The starting design was a 92-residue helical minibinder, modelled against several strands and loops of catechol 2,3-dioxygenase from Pseudomonadota.

Target sequence: MFSHVFVSVTDFERALTFYSAVMDSLGIELRFCEREKPWAGWHSAGRARPFFVICKPYDGQPHEAGNGQMIAFAAADRAKVHTAHQAALEHGGSCEGPPGLREQYHPHYYGAYFRDPDGNKLCVACHEPAGS

Starting binder sequence: HDYLAGIVAKFEAEAQRRGPASLTEEQVANILVDAAMAERREAYEFLRAVERNGGDMNSRPARRAQAFLDMPPQPMMDFIFSQIDEFLRRRQ

Predicted starting complex, target first:
């Protein structure tokens, strides 16, 4: 479905720290990082796509978080939802919804919501039955 | 020097070394990304050497290296993924 996704950030080192911590908790590998540009990209082990990329805004204007935009990462189990949410909060993110069931969506939907330090909204969700 | 062709050359050399028929899609992507970063590093080191030696930073080779390094992330990723797709199609 997706080839790659770009998220713009303002303070690259701050964003790199935030996303590295979240991605490490999810087992998502950093594939490149060029601080001089700057930009960095991740993709899931065993997959060529999608890449998740952080960089400066293309037009050089100040970053603006998209109203109503959210990027959700899949987690293999509920424990990873908790660790990703905690990592986000510990590294400059803000909570938009603690880990928990959202049974109104799906009987096993277990999700957490947060923003990165630049206000980009994110989700980590596990769709597997309990015991994950 | 054509830096985009340089990325392809680095990728093809490594793919040949490993056995191109046996590479997974993930391995193809990783080799291509590594080739792109290596080519960018060579361009960066070239410009740094020119500057350090008092060379002409406005020469055609220096301007080409700088233009490659200044390529925005979006076209760079589009190029990388186009090469992944071309390799996988060709292999089938």
């Amino acid at each position: 479905m997706f080839s790659h996704v770009f998220v713009s950030v303002t303070d690259f080192e701050r964003a790199l720290t935030f996303y590295s911590a979240v991605m490490d908790s999810l087992g998502i590998e950093l594939r490149f990082c060029e601080r001089e540009k700057p930009w960095a990209g991740w993709h899931s082990a065993g997959r060529a796509r999608p890449f998740f990329v952080i960089c400066k805004p293309y037009d050089g204007q100040p970053h603006e978080a998209g109203n109503g935009q959210m990027i959700a990462f899949a987690a293999a189990d509920r424990a990873k939802v908790h660790t990703a949410h905690q990592a986000a909060l510990e590294h400059g993110g803000s909570c938009e919804g603690p880990p928990g069931l959202r049974e109104q969506y799906h009987p096993h939907y277990y999700g957490a919501y947060f923003r990165d330090p630049d206000g980009n909204k994110l989700c980590v969700a596990c769709h597997e039955p309990a015991g994950s | 020097h054509d830096y985009l062709a340089g990325i392809v050359a680095k990728f093809e050399a490594e793919a040949q070394r490993r056995g191109p028929a046996s590479l997974t899609e993930e391995q193809v992507a990783n080799i291509l990304v590594d080739a792109a970063m290596a080519e960018r590093r060579e361009a960066y080191e070239f410009l740094r050497a020119v500057e350090r030696n008092g060379g002409d930073m406005n020469s055609r080779p220096a301007r080409r290296a700088q233009a490659f390094l200044d390529m925005p992330p979006q076209p760079m990723m589009d190029f990388i993924f186009s090469q992944i797709d071309e390799f996988l199609r060709r292999r089938q």

The binder's second and fourth helices made most of the interface, covering the target's aromatic Phe6, Phe32, Trp39 and Phe51, with polar contacts around them. All structures and binding effects here were computed rather than measured, and may be mistaken. Each mutant was built on the current lead, the best design up to that point, and compared with it.

## Met77 to Leu

Met77, in the binder's fourth helix, lay against the target's Phe6, Phe32, Trp39 and Phe51. Changing it to Leu probably left the binder holding the target just as tightly, and the mutation was not kept. Leu touched only target His4 and Phe6, while the salt bridge to target Arg31 passed from binder Asp34 to Glu26. A shorter hydrophobic side chain apparently sufficed.

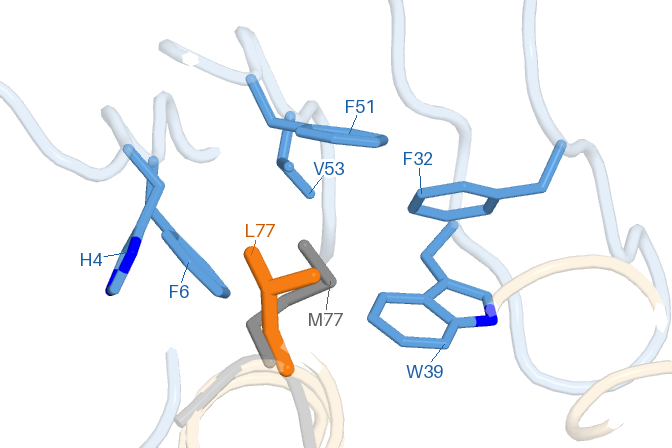
Met77 to Leu, with the old side chain gray, the new one orange and target residues blue, including His4, Phe6, Phe32, Trp39 and Phe51. Dashes in these pictures mark polar contacts in a single prediction; the text goes by what most predictions agree on, which may be fewer bonds.

## Glu26 to Met

Binder Glu26, in the second helix, touched the target's His43, Gly46 and Arg47 and hydrogen-bonded to the Gly46 backbone. The Met variant showed reduced binding in the prediction and was dropped. Met could not be placed reliably, but its inability to form good hydrogen bonds may have mattered beside this loop.

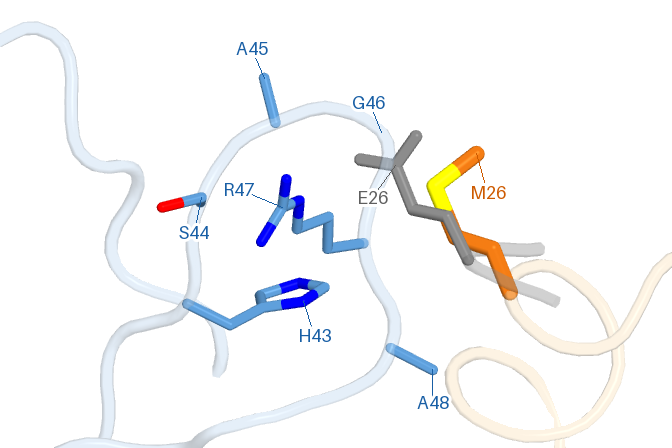
Glu26 to Met beside the target loop from His43 to Ala48.

## Asn30 to Tyr

One turn along, binder Asn30 hydrogen-bonded to the target's Arg31 and His43. The Tyr variant was expected to bind more weakly than the current lead and was set aside. The ring's position was uncertain; it may have been too bulky to replace a small amide.

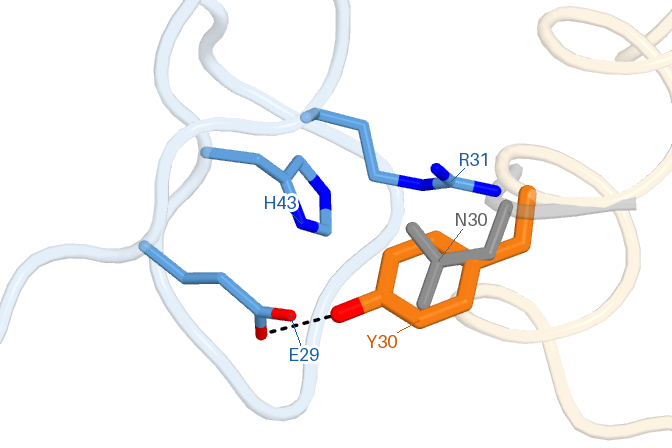
Asn30 to Tyr with target Glu29, Arg31 and His43.

## Val33 to Ile

Val33, in the binder's second helix, rested on the target's Phe32 and Phe51. Following its mutation to Ile, the complex was predicted to be about equally stable, so Val stayed. Ile met the same rings, while binder Asn30 lost its hydrogen bond to target His43. The extra carbon seemed to offer little.

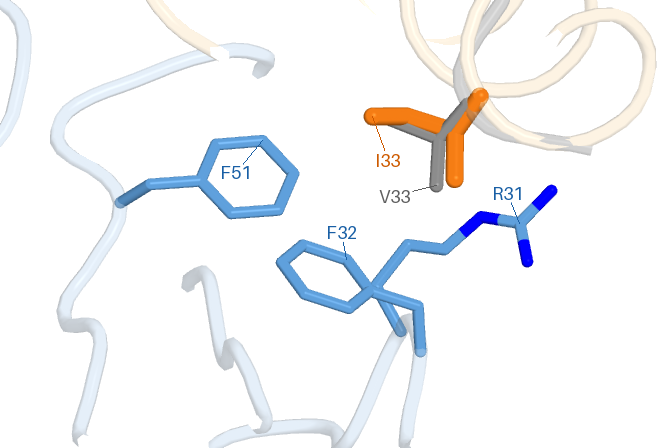
Val33 to Ile with target Arg31, Phe32 and Phe51.

## Asp70 to Asn

Asp70, in the binder's third helix, only grazed the target's Lys37. Changing it to Asn left predicted binding much as it was, and the current lead stood. Asn made equally little contact, suggesting that the charge here contributed little.

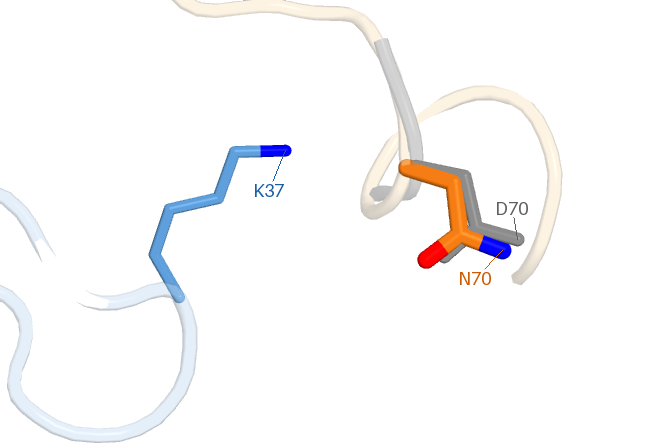
Asp70 to Asn near target Lys37.

## Met71 to Thr

Met71, in a binder loop, hydrogen-bonded through its backbone to the target's Lys37. The Thr variant showed essentially unchanged computed binding and was not adopted. The bond survived, presumably because it did not depend on the side chain.

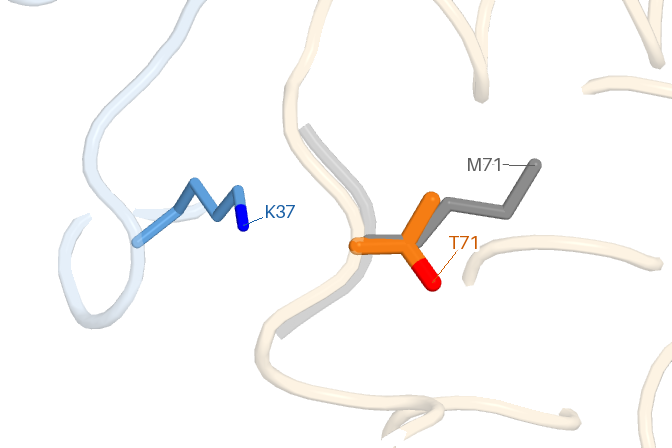
Met71 to Thr near target Lys37.

## Glu26 to Lys

This mutation reversed the charge of binder Glu26, beside the target's His43, Gly46 and Arg47. The Lys variant was expected to bind on par with the current lead, which stayed in place. Lys hydrogen-bonded to the backbone of target Ser44 and Ala45, and binder Phe81 gained contact with target Ser3. The loop seemed to accept either charge, given a side chain able to hydrogen-bond.

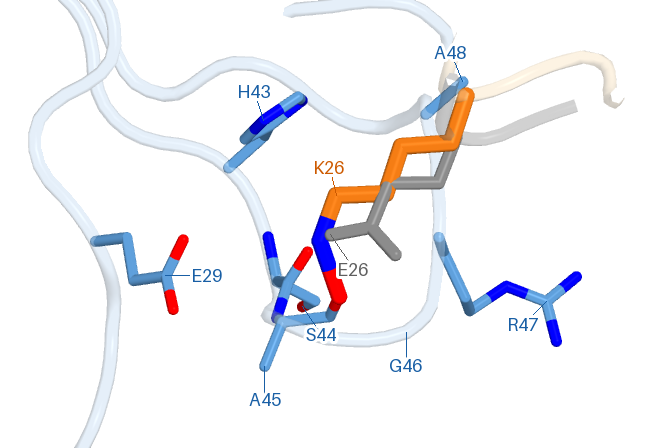
Glu26 to Lys with target Glu29 and the loop from His43 to Ala48.

## Asp85 to Tyr

Asp85, in the binder's fourth helix, formed a salt bridge with the target's Arg49. Following its mutation to Tyr, the modelled complex was less stable, so Asp was retained. Tyr had no well-defined position, but removing the arginine's negative partner was a plausible cause.

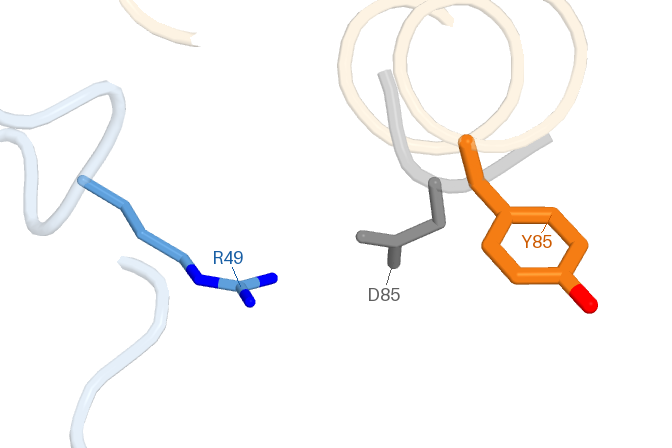
Asp85 to Tyr near target Arg49.

## Glu26 to Arg and Asp70 to Asn

Binder Glu26 lay along the target's His43, Gly46 and Arg47, while binder Asp70 brushed target Lys37. Changing them to Arg and Asn probably left binding just as tight, and neither mutation was kept. Arg26 formed a salt bridge with target Glu29 and hydrogen bonds to target His43 and the backbone of Ser44 and Arg47; Asn70 remained peripheral. A richer set of contacts did not guarantee a predicted gain.

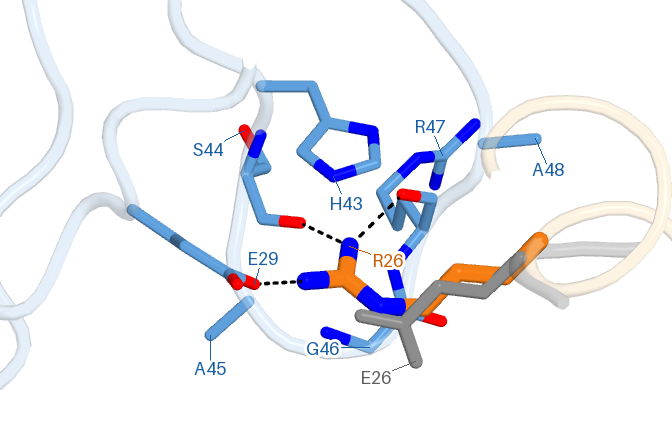
Glu26 to Arg with target Glu29, His43, Ser44 and Arg47.

## Asn30 to Gln

This mutation lengthened binder Asn30, the amide bonded to the target's Arg31 and His43. The Gln variant showed about the same predicted binding and was not carried forward. Gln bonded to the backbone of target Arg31 and no longer to His43, while binder Glu26 replaced Asp34 as that arginine's salt-bridge partner. These exchanges may have cancelled out.

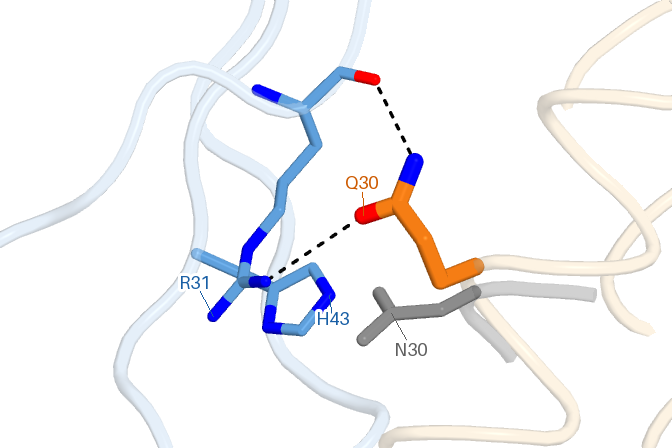
Asn30 to Gln with target Arg31 and His43.

## Met37 to Val

Met37, in the binder's second helix, nestled against the target's Phe32 and Trp39. The Val variant was expected to bind more weakly than the current lead and was discarded. Its placement was unresolved. Short and branched near the backbone, Val may have fallen short of the rings, and it generally suits helices less well than Met.

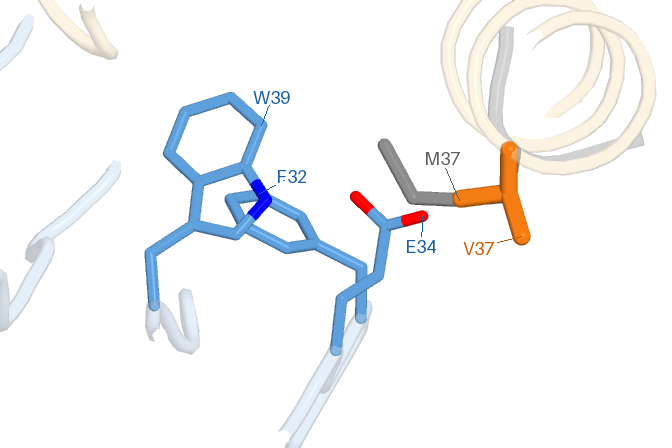
Met37 to Val with target Phe32, Glu34 and Trp39.

## Gln74 to Ser

Gln74, in the binder's fourth helix, touched the target's Phe6 and Tyr58. Following its mutation to Ser, the computed complex was about as stable, and Gln stayed. Ser kept only the Phe6 contact, and binder Met77 gained one with target His4. Reaching Tyr58 from here appeared dispensable.

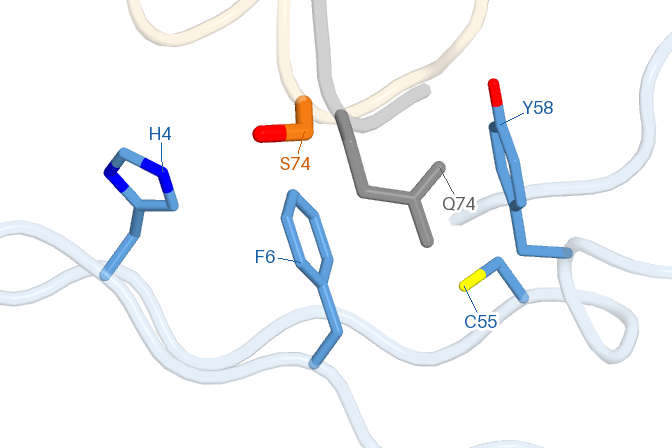
Gln74 to Ser with target His4, Phe6, Cys55 and Tyr58.

## Tyr44 to Arg

Tyr44, in the binder's second helix, had no consistent contact with the target. Changing it to Arg was predicted to tighten binding, and this mutant became the current lead. Arg formed salt bridges with the target's Glu34 and Glu36. Its long, positive side chain likely helped by reaching an acidic patch that Tyr had not engaged.

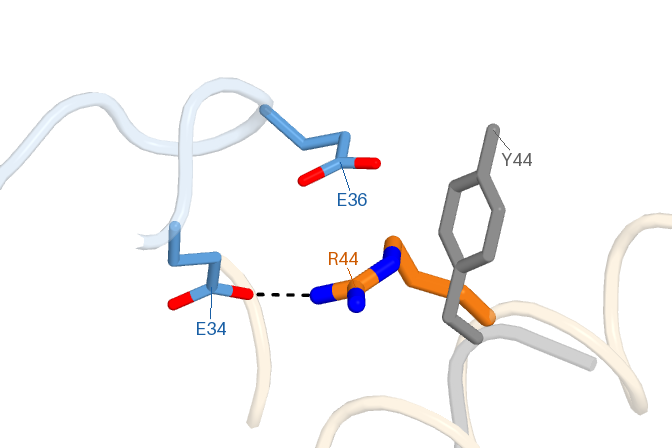
Tyr44 to Arg with target Glu34 and Glu36.

## Asp85 to Phe

With Arg44 in place, binder Asp85, the salt-bridge partner of target Arg49, was changed to Phe. The variant showed reduced predicted binding and was dropped. Phe leaned on Arg49, and binder Phe81 picked up target Ser3, but the salt bridge was gone. As with Tyr, a ring seemed a poor substitute for the charge.

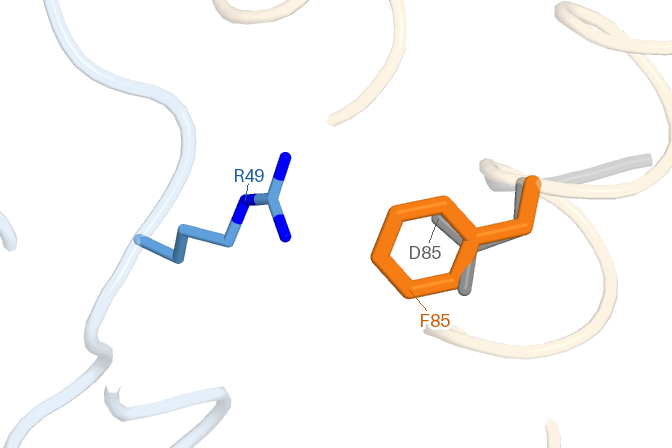
Asp85 to Phe near target Arg49.

## Arg40 to Tyr

Arg40, in the binder's second helix, made a salt bridge with target Glu34 but sat near the similarly charged target Lys37. The Tyr variant was expected to bind more weakly than the current lead, so Arg remained. Tyr touched target Glu34, Lys37 and Trp39, and packing contacts appeared elsewhere, although binder Arg44 sat less snugly against Glu34. The lost salt bridge probably outweighed both the added packing and any relief from repulsion.

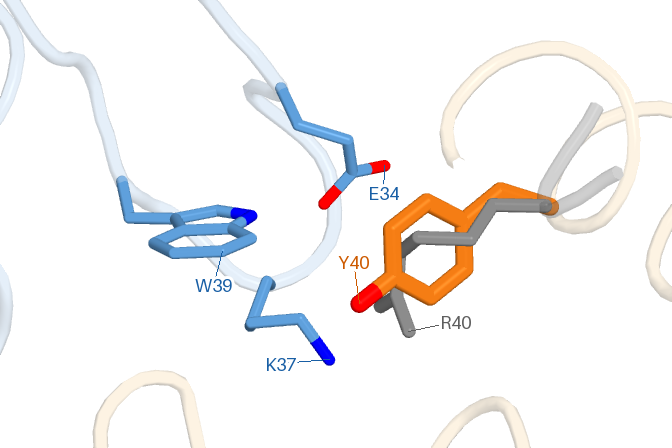
Arg40 to Tyr with target Glu34, Lys37 and Trp39.

## Gln74 to Leu and Phe81 to His

In the binder's fourth helix, Gln74 touched target Phe6 and Tyr58, and Phe81 lay against target His4, Arg49 and Phe51. Following both mutations, the modelled complex was less stable, and neither was kept.

Leu74 met target His4 and Phe6, while His81 hydrogen-bonded to target Arg49 and kept Phe51 but left His4. Binder Asp78 lost its hydrogen bond to target His4, binder Met77 gained contact there, and binder Arg48 formed a salt bridge with target Glu36. A smaller, more polar ring at 81 may have been costly, but neither mutation was tested alone.

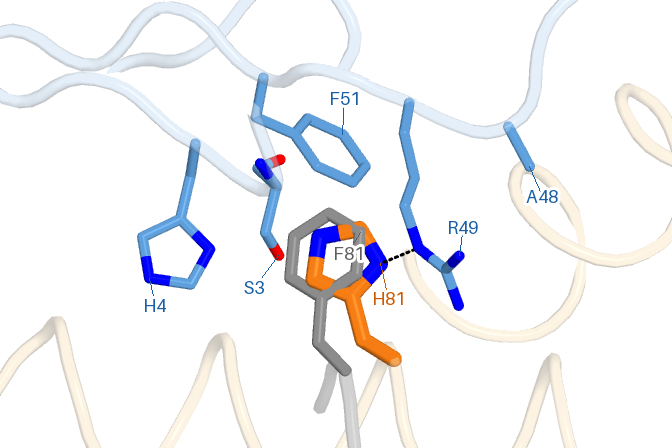
Phe81 to His with target His4, Arg49 and Phe51.

## Asn30 to Asp

Binder Asn30 touched the target's Arg31 and hydrogen-bonded to it and to His43. Changing it to Asp left the binder holding more tightly in the prediction, and this mutant, still carrying Arg44, became the current lead. Asp kept the His43 bond and formed a salt bridge with Arg31. Unlike Tyr or Gln, it supplied a complementary charge at nearly the same size, which likely explained the gain.

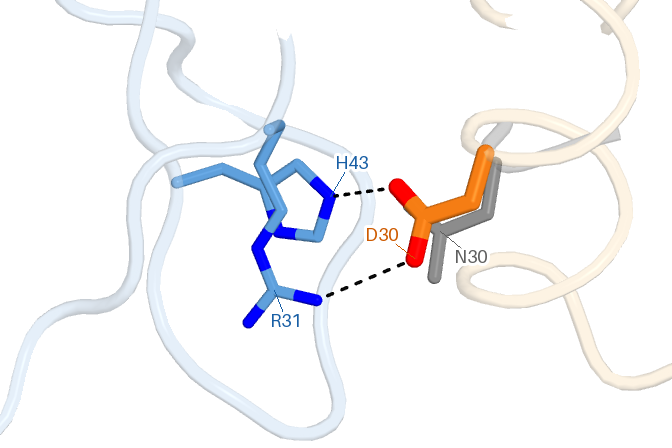
Asn30 to Asp with target Arg31 and His43.

## Pro72 to Gln and Pro75 to Glu

Binder Pro72, in the loop before the fourth helix, rested on target Tyr58, which binder Pro75, within that helix, scarcely reached. The double variant showed improved predicted binding and became the current lead. Gln72 still touched Tyr58, Glu75 remained marginal, and binder Asp78 lost its hydrogen bond to target His4, so the contacts did not explain the gain. Removing the prolines may have relaxed the backbone, but neither mutation could be credited separately.

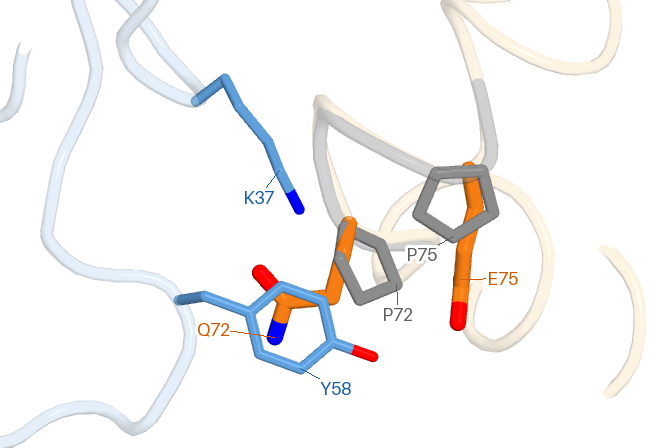
Pro72 to Gln and Pro75 to Glu with target Lys37 and Tyr58.

## What the target wanted from a binder

The best design combined Asn30 to Asp, Tyr44 to Arg, Pro72 to Gln and Pro75 to Glu. It was predicted to bind far better than the starting design, with a confidently modelled interface.

Final binder sequence: HDYLAGIVAKFEAEAQRRGPASLTEEQVADILVDAAMAERREAREFLRAVERNGGDMNSRPARRAQAFLDMQPQEMMDFIFSQIDEFLRRRQ

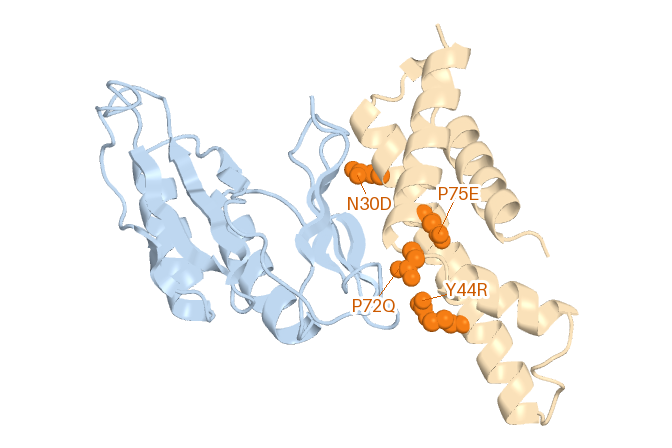
The whole final complex, with the target pale blue, the binder pale orange and side chains that differ from the start as orange spheres.

The predictions favored a hydrophobic center, with binder Val33, Met37, Pro73, Met76, Met77 and Phe81 covering the target's Phe6, Phe32, Trp39 and Phe51. Ile at 33 and Leu at 77 were tolerated without benefit, whereas position 37 appeared to need a long side chain.

Around that center, they favored matched charges: binder Asp30 with target Arg31, binder Asp85 with target Arg49, binder Arg40 with target Glu34, and binder Arg44 with target Glu34 and Glu36. Binder position 26 accepted hydrogen-bonding side chains of either charge. Gln72 and Glu75 were preferred as a pair over the prolines, while the small polar replacements tried at 70, 71 and 74 made little difference.

The predictions argued against trading the binder's salt bridges at 40 or 85 for aromatic rings, and against Met at 26, Tyr at 30, Val at 37, or Leu74 together with His81.